Mutating a minibinder against an SCP2 domain-containing protein

The target was an SCP2 domain-containing protein, possibly just one domain of it. Its site was a mostly helical surface, with a hydrophobic patch bordered by charged residues. Nothing was tested in a lab, so all structures and binding outcomes here are computed predictions.

Target sequence: MLDSKNFKSVIYNLENNNEEFVSALDRVIRFGVNIVNNIEELRKEILDYDEIYQIFITDSNFNFWIKVSNGILLYKKGINRKASFRVRYKKKIFINILKHKMYGTDAFMRGKVKIDGTLTQGLKFIKLFRLFIKYMENGMVKI

Starting minibinder, 63 residues: MMTDEEKLEAVFELALKAVEKAKSKEQQIMAFKALEKAERGELDLDIAMRMLATGNIDYRLVR

Modelled complex:
Amino acid sequence: MLDSKNFKSVIYNLENNNEEFVSALDRVIRFGVNIVNNIEELRKEILDYDEIYQIFITDSNFNFWIKVSNGILLYKKGINRKASFRVRYKKKIFINILKHKMYGTDAFMRGKVKIDGTLTQGLKFIKLFRLFIKYMENGMVKI
Amino acid sequence: MMTDEEKLEAVFELALKAVEKAKSKEQQIMAFKALEKAERGELDLDIAMRMLATGNIDYRLVR
Repeated sequence: MLDSKNFKSVIYNLENNNEEFVSALDRVIRFGVNIVNNIEELRKEILDYDEIYQIFITDSNFNFWIKVSNGILLYKKGINRKASFRVRYKKKIFINILKHKMYGTDAFMRGKVKIDGTLTQGLKFIKLFRLFIKYMENGMVKI
Repeated sequence: MMTDEEKLEAVFELALKAVEKAKSKEQQIMAFKALEKAERGELDLDIAMRMLATGNIDYRLVR
């Protein structure tokens, strides 16, 4: 079971265990979404979001999407053709952002990710990713 | 008094508003770079907030 004490250890091991990356990241995202959807502070901060974000982890053949509406996140594996914004990460870049080793803004501005969408949409996604990490970590402390 | 985390949240909000209101791609990029540098600690958070709120972004601080 994933909990706050082993979360950073699991993320660290994802970087060093390529054969289980997709399964482990899927579990981390599902766990994180469940936590943050129960946090009122996050719901208030993203209440005006109405977006479908498509994420491709290009060197792991792992694709997923996040729909944000009414302050709630819906996560599904695969491709959503209705996505309003698309972003492509290498595995290492995505993990480094999760681990606070790299800023999302830096990854975008330095060309370390590829986007299909507007700069406004990109900034909204960067903020969402940052908030997701923040509230997932805060929520784990409380349990 | 705002903590650094609270100031950075304000910088994010101001940057989003600045990018939405920008009249050119160049203005959008300058606002985005102000946020990037503030996040990296290369631009003072109070200066970043003021520049983004007023729309007067000093290119020398964000290049």

At the start, binder helix 1 laid Phe12, Leu16 and Val19 along the target stretch from Leu119 to Arg130, while Phe32 in helix 2 sat among target Thr105, Phe108, Met109, Leu123 and Ile126. Residues numbered above 100 always belong to the target. Each step mutated the best binder so far, called the reference.

The first step made two mutations, Val19→Lys and Glu36→Asp, and the predicted outcome was a decline in binding. Val19 had rested against target Leu119 and Thr120, while Glu36 in helix 2 had formed a salt bridge with Arg110. The variant could not be placed reliably. A charge beside the hydrophobic patch or a shorter acid could have been responsible, and neither was kept.

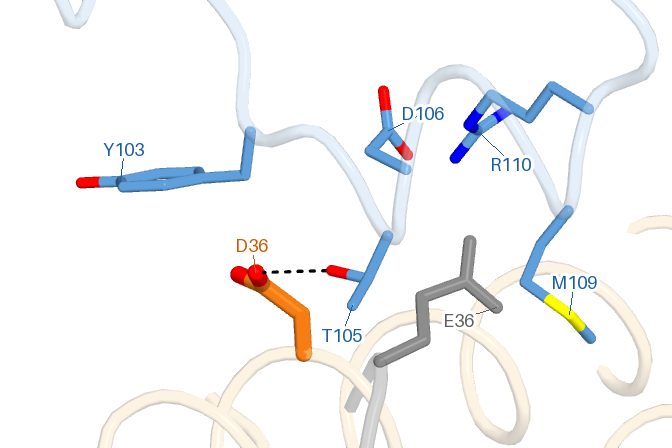
Glu36→Asp near target Asp106, Met109 and Arg110, with the old side chain gray, the new one orange and target residues blue. These views use one predicted model apiece and draw its polar contacts as dashes; a bond that most other predictions lack is treated as absent in the text.

Our model suggested that Glu13→Tyr with Lys33→Arg enhanced recognition of the target. In helix 1, Tyr13 gave up a salt bridge to target Lys127 and only grazed it. In helix 2, Arg33 lay against Met109 as the lysine had. These contacts did not explain the gain, but the pair entered the reference.

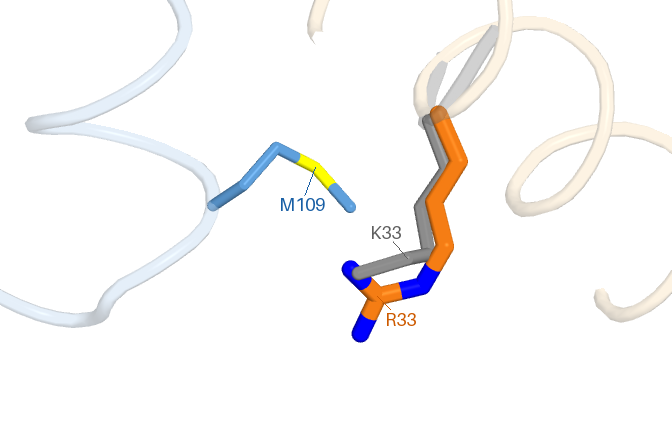
Lys33→Arg beside target Met109.

Owing to Val19→His, the modelled complex weakened. Histidine kept valine's contacts with target Leu119, Thr120 and Leu123 and added a hydrogen bond to Thr120. That bond perhaps failed to repay the cost of fitting a larger, more polar ring against two leucines. Valine stayed.

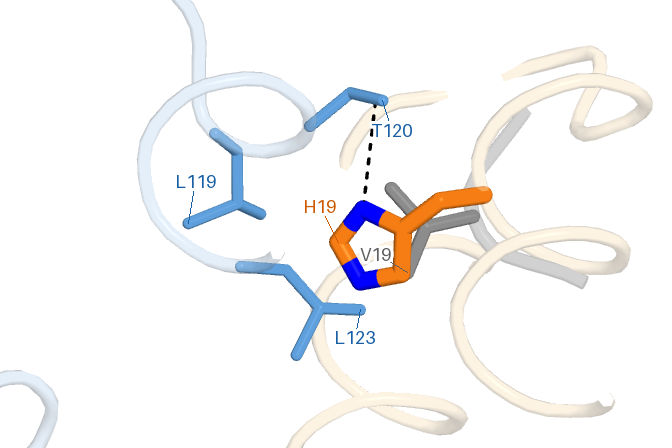
Val19→His among target Leu119, Thr120 and Leu123.

The Glu36→Trp variant was predicted to engage the target more strongly than the reference did. Glutamate had paired with target Arg110 but also sat near the like charge of Asp106. Tryptophan lost the salt bridge, lay across Thr105, Asp106 and Met109, and hydrogen-bonded to Asp106. Replacing repulsion with a bond and a broad ring probably outweighed the loss, and Trp36 was carried forward.

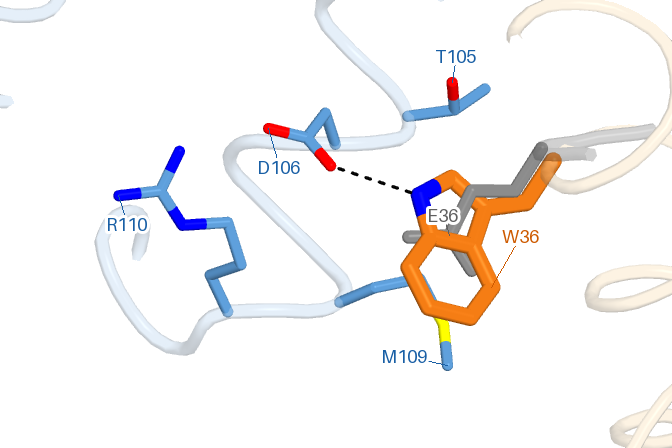
Glu36→Trp with target Thr105, Asp106, Met109 and Arg110.

Ile29→Val was likely a wash, according to the model. Both side chains only brushed target Leu119 from helix 2, so removing one carbon apparently mattered little. The reference kept isoleucine.

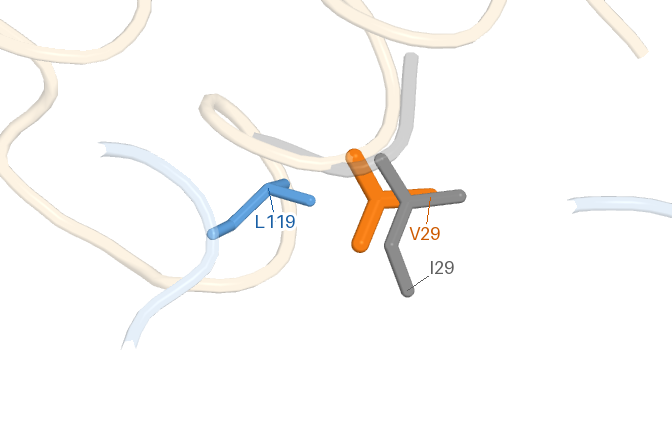
Ile29→Val near target Leu119.

Next came Glu20→Lys in helix 1, and the computed outcome for binding was an improvement. Both residues leaned on target Thr120, so the immediate contacts offered little explanation. In a later reference, Lys20 formed a salt bridge with target Asp48, suggesting that a positive charge suited this edge of the site. The mutation was kept.

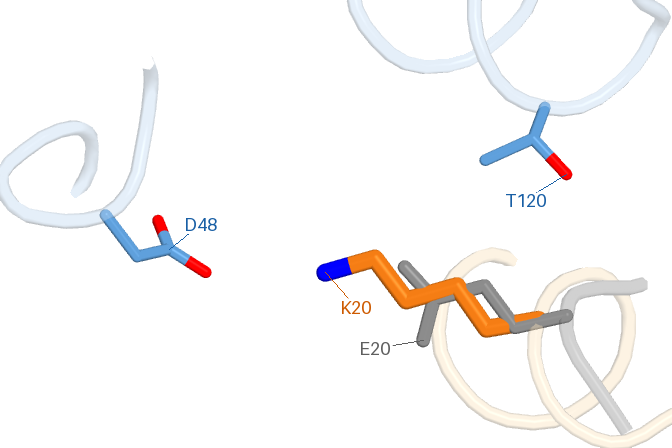
Glu20→Lys with target Asp48 and Thr120.

The model indicated that Phe32→Leu hindered recognition. Leucine still reached target Phe108, Met109 and Leu123, but lost the ring's contacts with Thr105, Leu119 and Ile126. Although hydrophobic, it seemed too small to fill the space, and it was dropped.

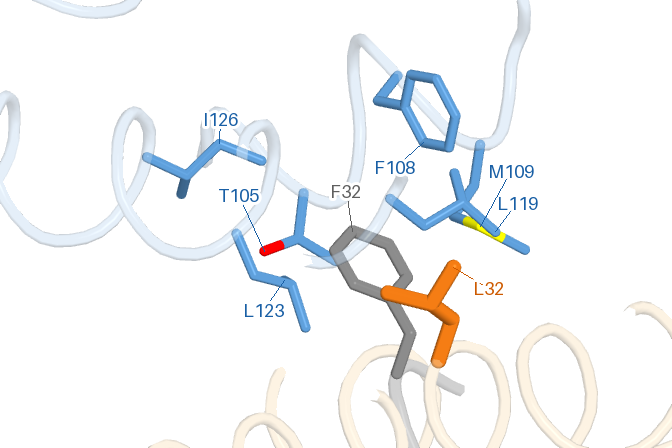
Phe32→Leu among target Thr105, Phe108, Met109, Leu119, Leu123 and Ile126.

With Phe32→Tyr, the predicted complex weakened sharply. Tyrosine retained most of the ring's neighbors, lost target Ile126 and hydrogen-bonded to the backbone of Thr105. A hydroxyl needs room and must shed water to be buried, which may have cost more than the bond returned. Phenylalanine remained.

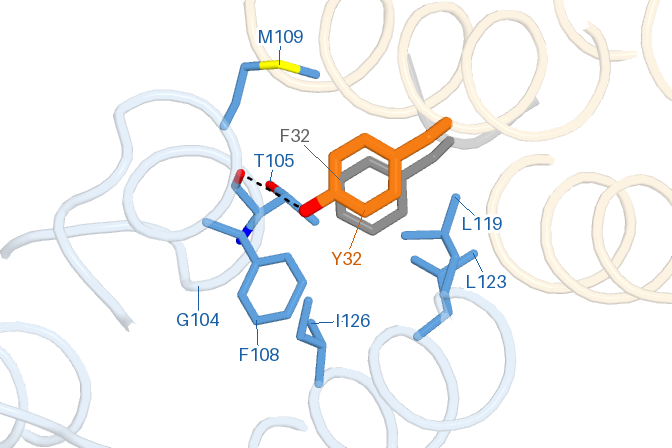
Phe32→Tyr among target Gly104, Thr105, Phe108, Met109 and Ile126.

The variant combining Glu5→Lys, Tyr13→Glu and Gln27→Arg engaged the target more strongly than the reference did in the model. Lys5 in helix 1 lost a salt bridge to target Lys134, and position 27 in helix 2 had no lasting contact before or after. Restoring Glu13 recovered the salt bridge to Lys127, though near the like charge of target Glu45. That bridge may have helped, but no mutation was tested alone. All three entered the reference.

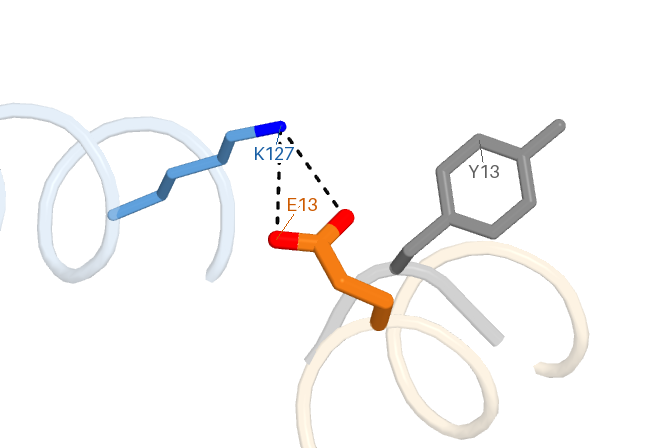
Tyr13→Glu beside target Lys127.

Gln28→Met was predicted to be a large setback. Both residues made only glancing contact with target Leu119 and Thr120 from helix 2, so the contacts left the drop unexplained. Glutamine was retained.

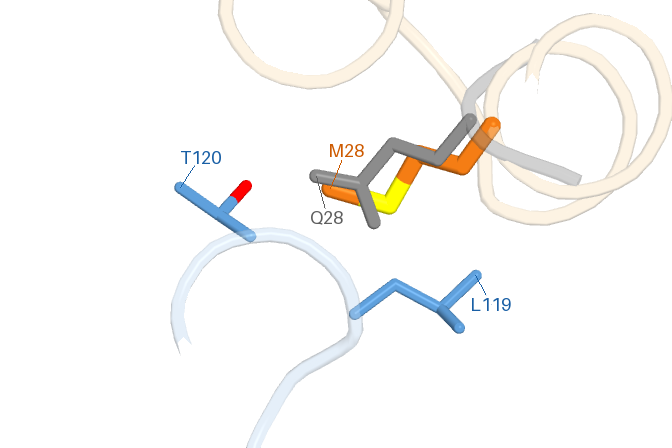
Gln28→Met near target Leu119 and Thr120.

The binder then received Phe12→Tyr and Glu39→Phe, and the outcome was a steep decline in predicted binding, with no dependable placement on the target. Phe12 had nestled against target Leu123, Ile126, Lys127 and Arg130. Glu39 in helix 2 had made a hydrogen bond to Thr105 and a salt bridge to Arg130, neither possible for a phenylalanine side chain. Either mutation could have hurt, and both were discarded.

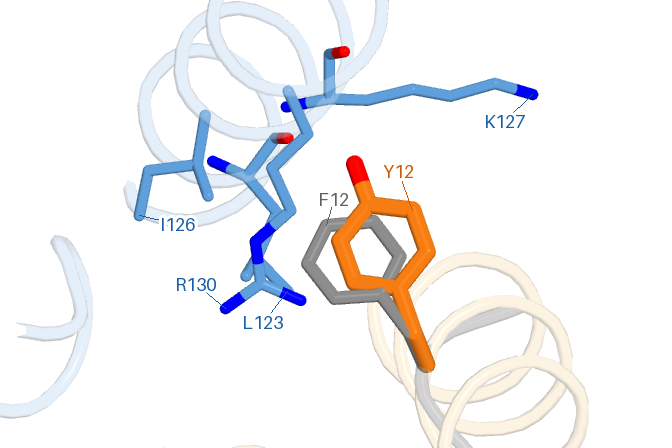
Phe12→Tyr, overlaid on the reference pose, with target Leu123, Ile126, Lys127 and Arg130.

Our model suggested that Leu8→Lys, Glu39→Phe and Arg40→Ser together greatly hindered recognition, leaving the binder's position uncertain. Leu8 in helix 1 had only skimmed target Tyr103, but Glu39 and Arg40 had formed salt bridges with Arg130 and Asp106, respectively. Losing both was a plausible cause, although Glu39→Phe, shared with the previous step, was not isolated. The reference stood.

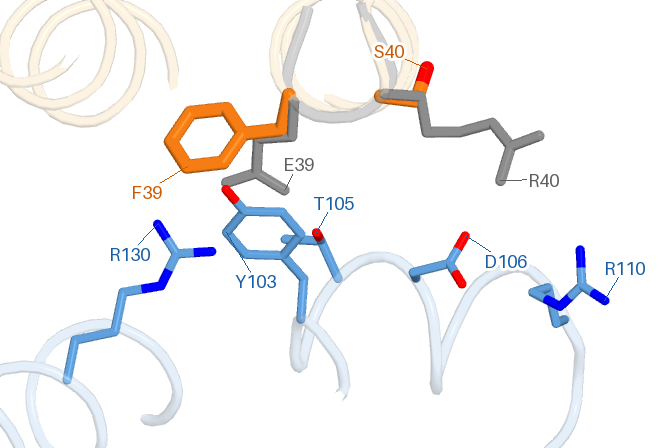
Glu39→Phe and Arg40→Ser, overlaid on the reference pose, with target Tyr103, Thr105, Asp106, Arg110 and Arg130.

Owing to Trp36→Phe, the computed complex weakened. Phenylalanine still touched target Asp106 and Met109 but lacked the ring NH that had bonded to Asp106. Tryptophan stayed, its advantage probably coming from that bond, its larger surface or both.

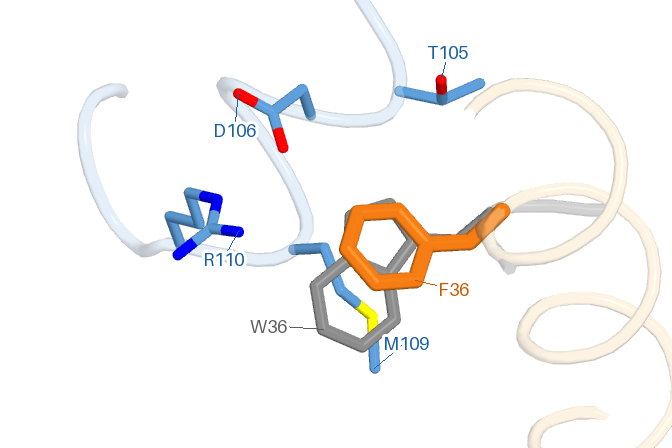
Trp36→Phe with target Thr105, Asp106, Met109 and Arg110.

The variant carrying Val19→Ser, Phe32→His and Leu35→Tyr was predicted to engage the target far less strongly than the reference did, and gave no trustworthy bound structure. Val19 and Phe32 had both covered target Leu119 and Leu123, while Leu35 in helix 2 had met Thr105. Making all three more polar probably undermined the hydrophobic face, and the set was rejected.

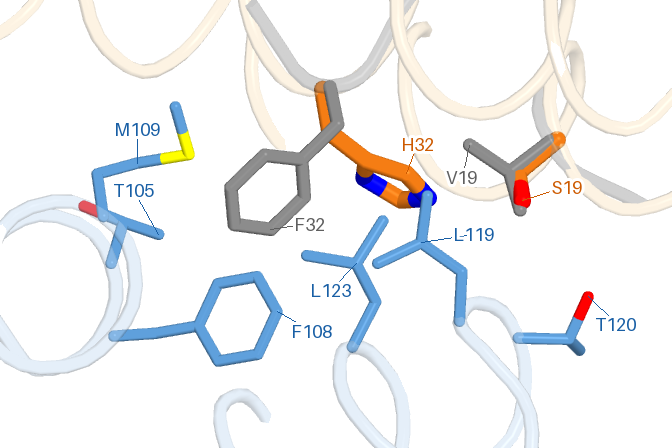
Phe32→His and Val19→Ser, overlaid on the reference pose, with target Phe108, Met109, Leu119 and Leu123.

Arg33→Met was likely neutral for modelled binding. Methionine rested on target Met109 just as arginine had, implying that this contact depended on a long side chain more than on charge. Arg33 remained.

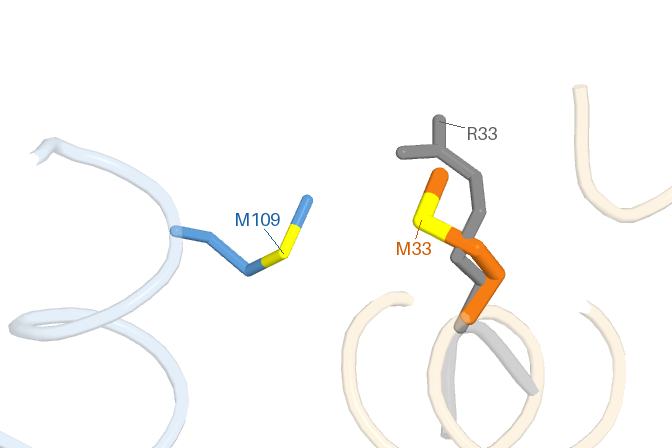
Arg33→Met beside target Met109.

Another step introduced Leu16→Gln, Val19→Ile and Leu35→His. The predicted outcome was a large decline, with no reliable binding arrangement. The leucines had contacted target Leu123 and Thr105, respectively, and both became polar, while isoleucine added bulk where valine had met Leu119, Thr120 and Leu123. Lost hydrophobic contact or crowding could have contributed, and none was kept.

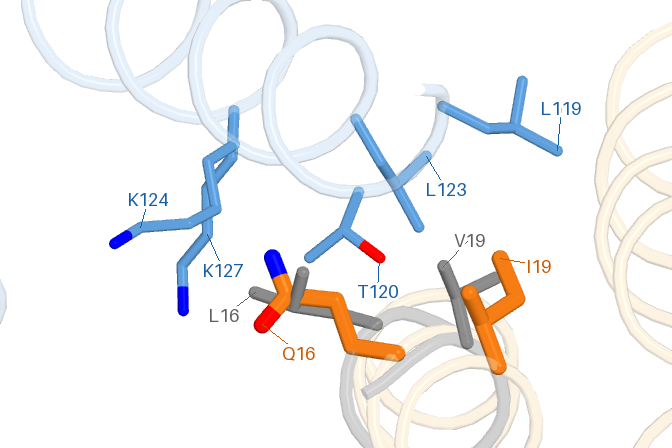
Leu16→Gln and Val19→Ile with target Leu119, Thr120, Leu123, Lys124 and Lys127.

The model suggested that Gln28→Val hindered recognition. Valine settled against target Leu119, which glutamine had only grazed, but binder Val19 lost its own contact with that leucine. This trade could not account for the earlier methionine result, so the preference for glutamine remained unclear. The reference was unchanged.

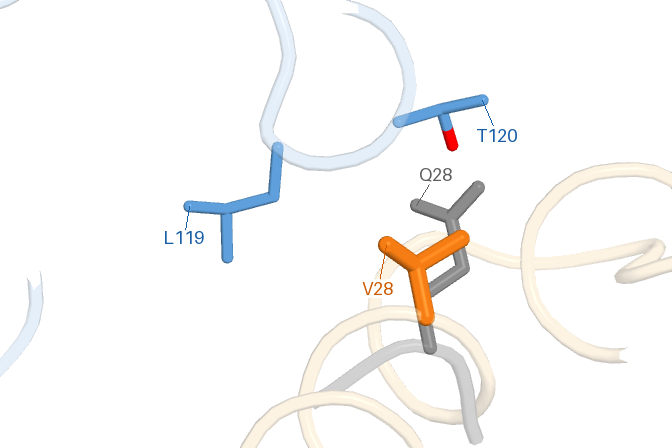
Gln28→Val near target Leu119 and Thr120.

The best design overall carried Glu5→Lys, Glu20→Lys, Gln27→Arg, Lys33→Arg and Glu36→Trp, with position 13 back at its original glutamate. It was predicted to bind far better than the start, with a confidently modelled interface.

Final sequence: MMTDKEKLEAVFELALKAVKKAKSKERQIMAFRALWKAERGELDLDIAMRMLATGNIDYRLVR

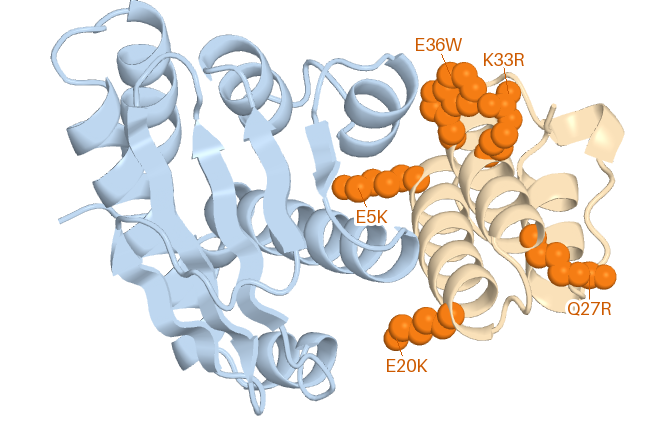
The final complex, with the target pale blue, the binder pale orange and side chains that differ from the start as orange spheres.

The predictions favored a hydrophobic binder face centered on Phe32, whose ring met target Phe108, Met109, Leu119 and Leu123, with compact Val19 alongside. Phe12, Leu16 and Leu35 completed that face, though they were changed only in combinations. Around it, they favored tryptophan at 36 to bond with target Asp106 and cover Met109, lysine at 20 near target Asp48, and glutamine at 28. The best design also held salt bridges from Glu13, Glu39 and Arg40 to target Lys127, Arg130 and Asp106, respectively, while position 29 tolerated valine and position 33 methionine.

The changes to avoid, on these predictions, were shrinking Phe32 or giving it a hydroxyl, making the hydrophobic face polar, replacing Gln28 with a hydrophobic residue, and combinations that removed Glu39. At positions 19 and 32, the model preferred the original nonpolar side chain even when its replacement gained a hydrogen bond.